User: The target is a ribonuclease from unclassified Candidatus Omnitrophota.

Target sequence: MIVGVDEAGRGPLAGCVVACALYIKDKRKIINPELPKISSDYGYFRGSGKLIVKDSKKLSPLQREITFEQFRENTVFSVGLATPKEIDRLNILKATFVAFERAIAGLLKSYPRLKRADFIIDGNRFSTNIPIKYQCVVKADESVLEAAFASIVAKLFRDYLMGVADMCFPEWDFMKHKGYPTQEHIDIIEKYSLCPLHRRSFAPCHPEKGHTTNQRR

Starting nanobody, numbered sequentially along the chain: DVQLVESGGGLVNPGGSLRLSCAASGRTISDFVVGWFRQAPGKEREFVVAILYQDFIFDAVSLEGRFTISRDNAKNTVYLQINSLRPEDTAVYYCASKAFGPFRGSPGDGGKTYWGQGTLVTVSS

Predicted starting complex, target first:
Amino acid sequence: MIVGVDEAGRGPLAGCVVACALYIKDKRKIINPELPKISSDYGYFRGSGKLIVKDSKKLSPLQREITFEQFRENTVFSVGLATPKEIDRLNILKATFVAFERAIAGLLKSYPRLKRADFIIDGNRFSTNIPIKYQCVVKADESVLEAAFASIVAKLFRDYLMGVADMCFPEWDFMKHKGYPTQEHIDIIEKYSLCPLHRRSFAPCHPEKGHTTNQRR
Amino acid sequence: DVQLVESGGGLVNPGGSLRLSCAASGRTISDFVVGWFRQAPGKEREFVVAILYQDFIFDAVSLEGRFTISRDNAKNTVYLQINSLRPEDTAVYYCASKAFGPFRGSPGDGGKTYWGQGTLVTVSS
Repeated sequence: MIVGVDEAGRGPLAGCVVACALYIKDKRKIINPELPKISSDYGYFRGSGKLIVKDSKKLSPLQREITFEQFRENTVFSVGLATPKEIDRLNILKATFVAFERAIAGLLKSYPRLKRADFIIDGNRFSTNIPIKYQCVVKADESVLEAAFASIVAKLFRDYLMGVADMCFPEWDFMKHKGYPTQEHIDIIEKYSLCPLHRRSFAPCHPEKGHTTNQRR
Repeated sequence: DVQLVESGGGLVNPGGSLRLSCAASGRTISDFVVGWFRQAPGKEREFVVAILYQDFIFDAVSLEGRFTISRDNAKNTVYLQINSLRPEDTAVYYCASKAFGPFRGSPGDGGKTYWGQGTLVTVSS
């Protein structure tokens, strides 16, 4: 039994880091060259093994949704978050570990037999007090199917949360840049300062740059 | 289809409290972000508070913690507790839900936002 673990959102200036822990029930159903074709607008199931194995950031947002719909009923997974406040308090590396732990703990709560699984963590570092067998694999999302699927779920969930952020704090246009340090996002910070979702420990958002928070507006 | 129905609004004296309810039908809200927004007369709709996956909460900082959100998954209902009410809290309060796009089953949807009809809260001056 293999559980893949991956995250999205380490680089953005705002929003949560999101992790997913995922187990595939029957791998024979995923790697089938005769999988049903969908609309030609997506071209998605052509060479499905290549798309499923690849990193979620190589897929369009629509391609990620379509991929998820094909595997969702054949998987069990859990999502864990770490907030901007936790990122600022801990740092991004340790906050990512917290998100991983929350995803793993949620998965084990729902599916306790997976405590015996081999956990493959994308990246080169992880530490936890959760009593699991794990190893870190650099670029696991390109070589381990469970990690590739976890990568897709984490990215989809984080993009969804940034849509919520855009609804809650529309001045910062989170739908467009998803919190990443694009020129547009930096220009908005110069104009409106920070919102509560900004990671104040990240350099463009640091208090020493004279930025204020939503609290001062 | 998801339908949201707010209730619990009314006339309240300053310093009072109200609990608003947002009852959802059509789908289970445990897979959704649910939030509260308000619109005072002549103003744009503003964010109040939202409850996220794993009960993470986003607050509007300016509300000083007077607004508390909770969720009862068994009743498919979200609550907004409003304490220490002030005249400037007078508004129509809307419940909103944003379906998690990956759980919708329809490619290209983008995560539609569902709004309730609103419930009026009036704080006497």

Expert: All structures and binding effects here are predicted from modelled interfaces, not measured.

User: Could leucine in place of the binder's Gly101, with glutamine in place of Arg104, weaken the interaction?

Expert: Unlikely; the pair is predicted to strengthen it and becomes the parent. In CDR3, Gly101 only grazes target Tyr160, whereas leucine packs against target Glu65, Phe68 and Leu156. Position 104 contributes little contact either way. The added nonpolar packing plausibly helps, though the pose shifts and neither substitution is isolated.

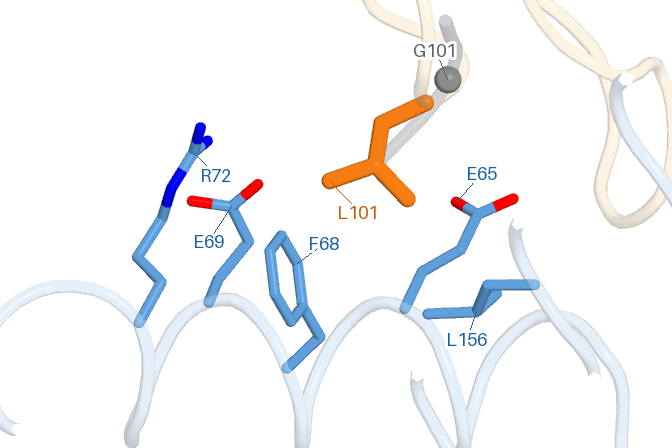
Leucine (orange) in place of Gly101 (gray), with target Glu65, Phe68 and Leu156 (blue). Only one of the repeated predictions is pictured each time, with dashes for its possible hydrogen bonds; the discussion ignores those that don't recur across predictions.

User: Describe the binding consequence of phenylalanine in place of Tyr53.

Expert: Decline, as modelled. This CDR2 ring keeps target Phe157 but loses Val79, and the binder shifts. The tyrosine hydroxyl may help seat it beside that target strand. The parent stays.

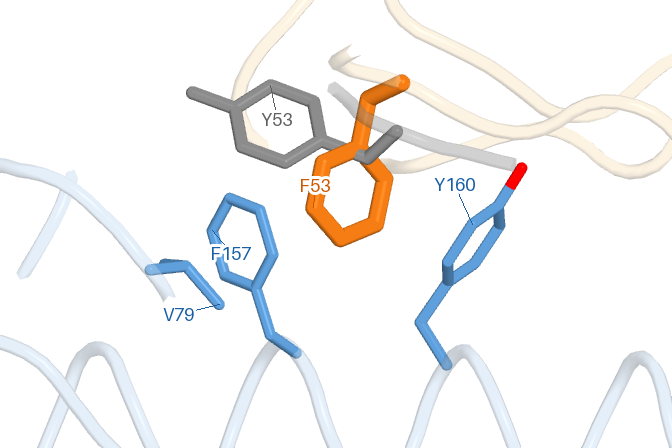
Phenylalanine in place of Tyr53, with target Val79 and Phe157, the old binder overlaid on the new pose.

User: Is glutamine in place of Phe56 favourable for binding?

Expert: No, it is predicted to be unfavourable and is dropped. The CDR2 phenylalanine rests against target Leu81, Thr83 and Arg102. Glutamine keeps only Leu81, adding a hydrogen bond to its backbone that apparently cannot repay the lost hydrophobic packing.

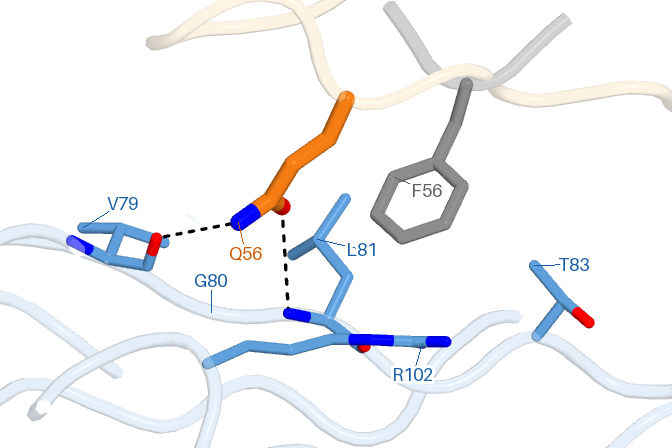
Glutamine in place of Phe56, with target Leu81, Thr83 and Arg102.

User: How do serine in place of Tyr53 and leucine in place of Phe56 affect recognition?

Expert: Predicted recognition suffers greatly, so the parent stands. Serine loses tyrosine's hold on target Val79 and Phe157, leucine merely brushes target Leu81 and Thr83, and the pose moves. Shrinking both side chains probably leaves this patch poorly covered.

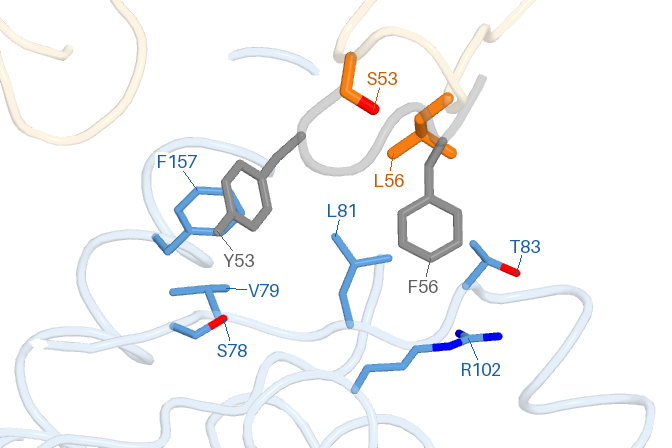
Serine and leucine in place of Tyr53 and Phe56, with target Val79, Leu81, Thr83 and Phe157.

User: Say what histidine in place of Gln54 and asparagine in place of Pro102 do to the interaction.

Expert: Nothing notable; the modelled interaction holds. Histidine preserves glutamine's hydrogen bond to the target's Val79 backbone. Proline has no stable contact here, and asparagine only skims target Arg72. Neither is carried forward.

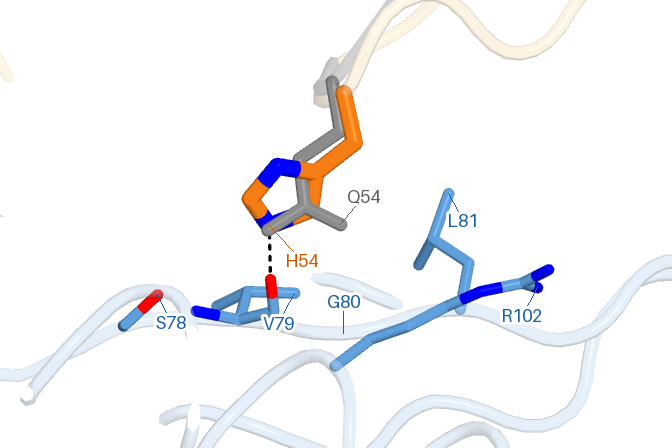
Histidine in place of Gln54, with target Ser78, Val79 and Leu81.

User: Could arginine in place of Gln54, with methionine in place of Ala99, weaken binding?

Expert: Yes, weakening is predicted, and the parent stays. Arginine hydrogen-bonds to target Ser78 instead of the Val79 backbone, while position 99 remains marginal. The binder's CDR3 also loses contacts with target Leu156 and Leu62, so the cost may be partly indirect.

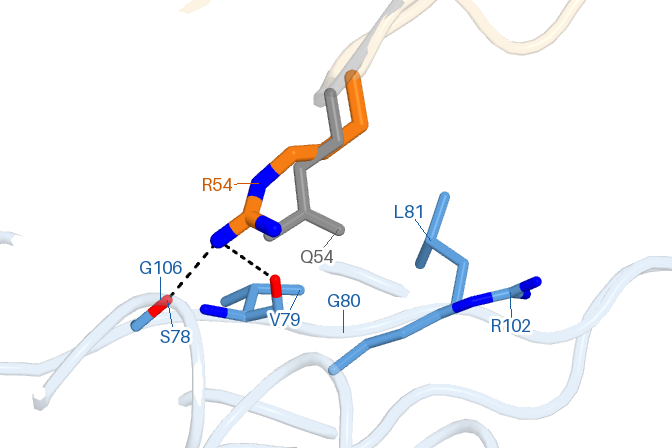
Arginine in place of Gln54, with target Ser78 and Val79.

User: What follows for binding from isoleucine in place of Lys98 and arginine in place of Pro107?

Expert: Decline, by prediction, so neither is kept. Isoleucine retains target Tyr160 and Val164 but trades Gly163 for Met167. Arginine gives up proline's packing against target Pro61 and Leu62 and scarcely reaches Glu69. The pose shifts, and either substitution could be responsible.

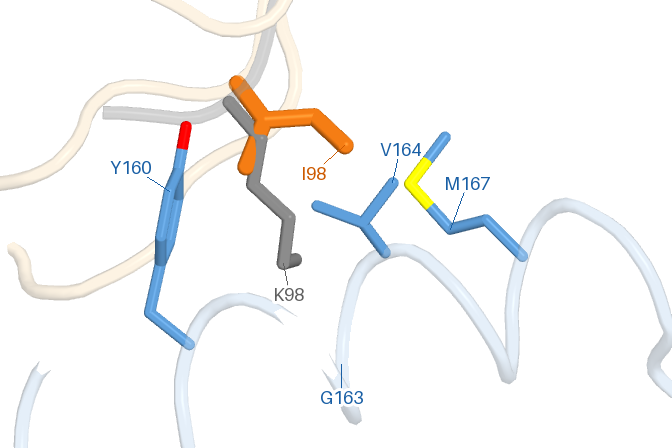
Isoleucine in place of Lys98, with target Tyr160, Gly163, Val164 and Met167.

User: Is isoleucine in place of Phe100, with tryptophan in place of Pro107, a favourable step?

Expert: It is predicted to be neutral, leaving the parent unchanged. Phenylalanine touches target Phe68, Leu156, Phe157 and Tyr160; isoleucine keeps only Phe157 and Tyr160. Position 107 moves from target Pro61 and Leu62 to Glu65 and Glu69. New CDR2 contacts in the shifted pose may offset the losses.

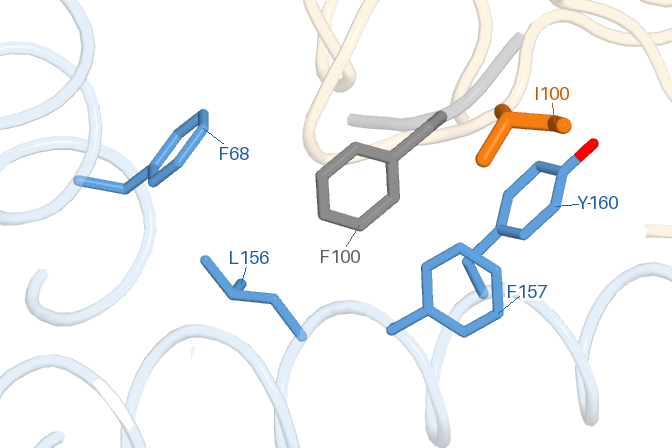
Isoleucine in place of Phe100, with target Phe68, Leu156, Phe157 and Tyr160.

User: What happens to recognition with arginine in place of Tyr53 and valine in place of Thr113?

Expert: It is predicted to suffer severely, and both are discarded. In the parent, Tyr53 meets target Val79 and Phe157, and Thr113 meets target Met167. The variant cannot be placed reliably, so its contacts offer no explanation. A charge on the nonpolar patch at position 53 is one possible cause.

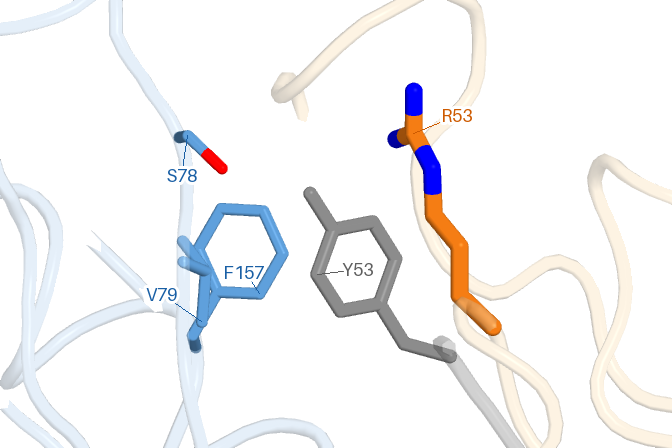
Arginine in place of Tyr53, with target Ser78, Val79 and Phe157.

User: Say what leucine in place of Phe56 does by itself.

Expert: Little; the predicted interaction holds, and the parent stays. Leucine keeps target Thr83 but loses Leu81 and Arg102, while binder Tyr53 picks up Leu81. A smaller hydrophobe seems sufficient, suggesting that the earlier large decline comes from serine at 53 or from the combination.

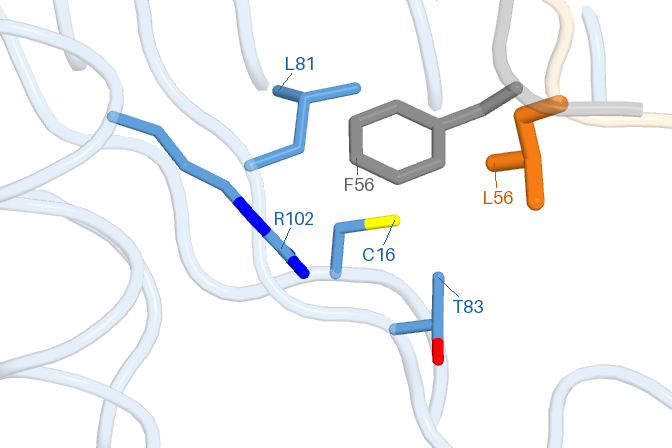
Leucine in place of Phe56, with target Leu81, Thr83 and Arg102.

User: Could glutamate in place of both Gln54 and Phe100 weaken the interaction?

Expert: Yes, it is expected to, so neither is retained. Position 54 loses its hydrogen bond to target Val79. Position 100 goes from packing among target Phe68, Leu156, Phe157 and Tyr160 to grazing Tyr160 in a shifted pose. Burying a carboxylate there is probably costly, though this step does not isolate it.

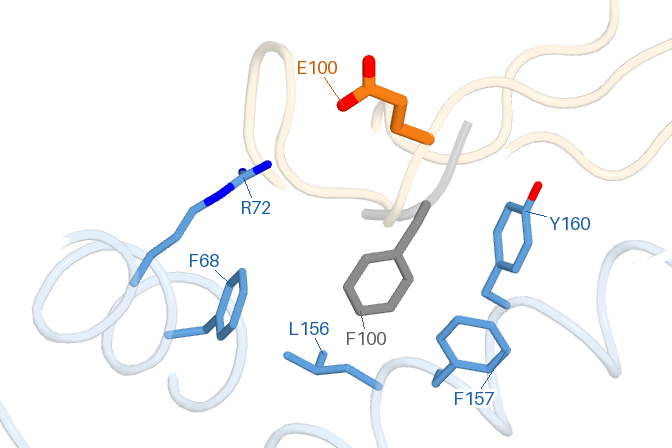
Glutamate in place of Phe100, with target Phe68, Leu156, Phe157 and Tyr160.

User: Give a verdict on the effect of tryptophan in place of Tyr53 with leucine in place of Phe56.

Expert: Decline, in predicted binding; the parent remains. Tryptophan keeps target Phe157 but swaps Val79 for Tyr160, and leucine hardly reaches target Leu81. The binder shifts, losing CDR3 packing against target Leu156. Since leucine alone is tolerated, the bulkier ring is the likelier cause.

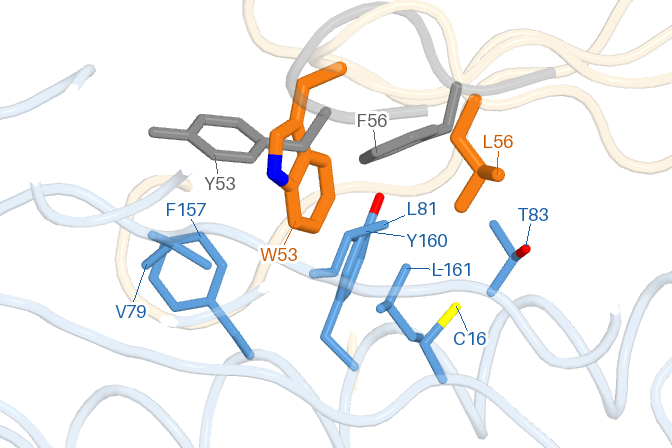
Tryptophan and leucine in place of Tyr53 and Phe56, with target Val79, Leu81, Phe157 and Tyr160.

User: Are tyrosine in place of Phe58 and leucine in place of Phe103 favourable together?

Expert: Yes, the prediction is favourable, and this becomes the parent. Either ring at CDR2 position 58 lies against target Leu197. Phe103 has no lasting contact, whereas leucine packs against target Glu65 and Glu69, perhaps along their nonpolar stems. Binder Gln54 also gains a hydrogen bond to the target's Leu81 backbone. Neither substitution can be credited alone.

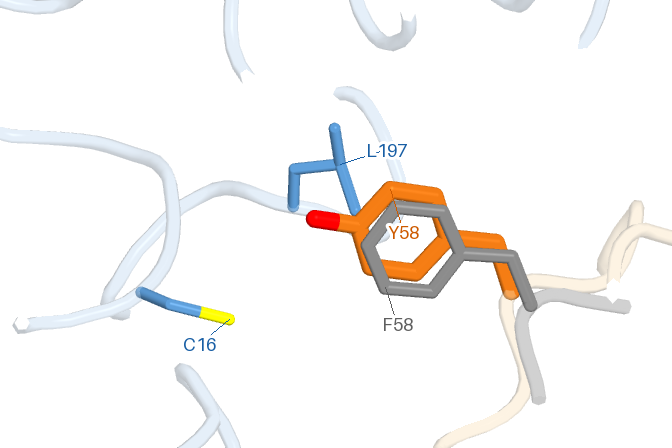
Tyrosine in place of Phe58, with target Cys16 and Leu197.

User: How does recognition respond to glutamine in place of Lys98 and valine in place of Phe100?

Expert: It suffers in the model, so both are dropped. Glutamine meets target Met167 but loses lysine's packing along Tyr160, Gly163 and Val164, plus the backbone hydrogen bond to Tyr160. Valine's backbone bonds to target Tyr160, but phenylalanine's broad packing disappears as the pose shifts. The shorter side chains probably cover this helix less well.

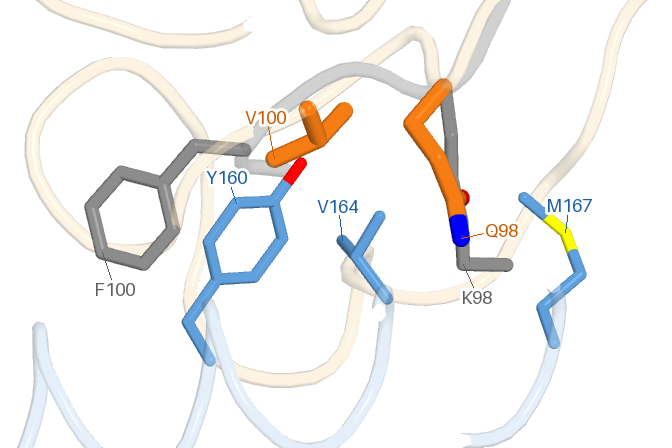
Glutamine and valine in place of Lys98 and Phe100, with target Tyr160, Val164 and Met167, the old binder overlaid on the new pose.

User: Say what alanine in place of Val33 does to the interaction.

Expert: It tightens the predicted interaction and is kept. This CDR1 residue stops packing against target Tyr160 but retains its backbone hydrogen bond there and its contact with target Val164. Binder Leu52, Tyr58 and Lys98 gain target Val164, Phe169 and Met167, respectively, suggesting that the smaller side chain lets its neighbours settle closer.

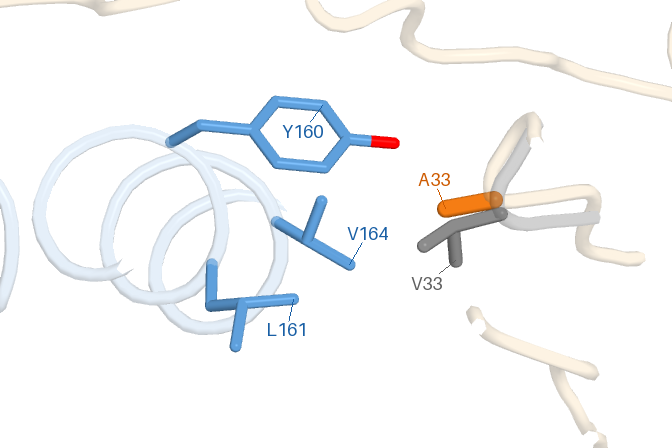
Alanine in place of Val33, with target Tyr160, Leu161 and Val164.

User: Which design is best overall, and what does this target want?

Expert: The best carries Ala33, Tyr58, Leu101, Leu103 and Gln104. It is predicted to bind far better than the start, with a confidently modelled interface.

Final sequence: DVQLVESGGGLVNPGGSLRLSCAASGRTISDFAVGWFRQAPGKEREFVVAILYQDFIYDAVSLEGRFTISRDNAKNTVYLQINSLRPEDTAVYYCASKAFLPLQGSPGDGGKTYWGQGTLVTVSS

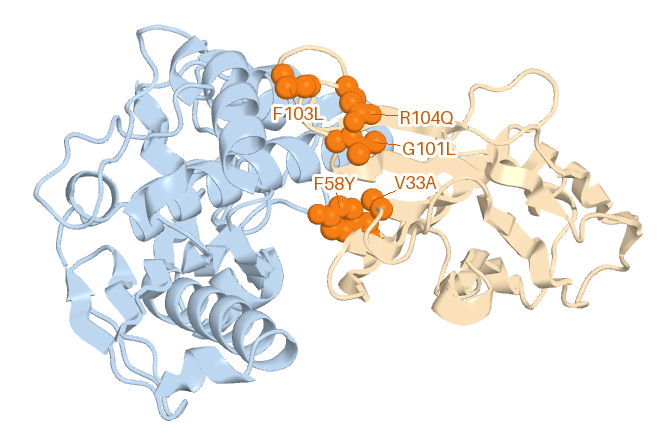
The final complex, with the target pale blue, the binder pale orange and side chains that differ from the start as orange spheres.

The predictions favour largely nonpolar coverage of the target helix from Leu156 to Cys168. On the binder, that means a sizeable hydrophobe at 100, lysine's long chain at 98 and a small residue at 33, with framework Phe37, Phe47 and Trp115 covering target Met167 to Phe169.

Along the target strand around Val79 and Leu81, they favour tyrosine at binder position 53, an uncharged hydrogen-bonding residue at 54 and a hydrophobe at 56. Leucines at 101 and 103 and tyrosine at 58 belong to favoured pairs, although Leu101 is not among the final design's main contacts.

They argue against replacing Tyr53, making 56 polar or shortening 98 and 100 together. Charges at 53, 54, 100 or 107 also look risky, though each appears only alongside another substitution.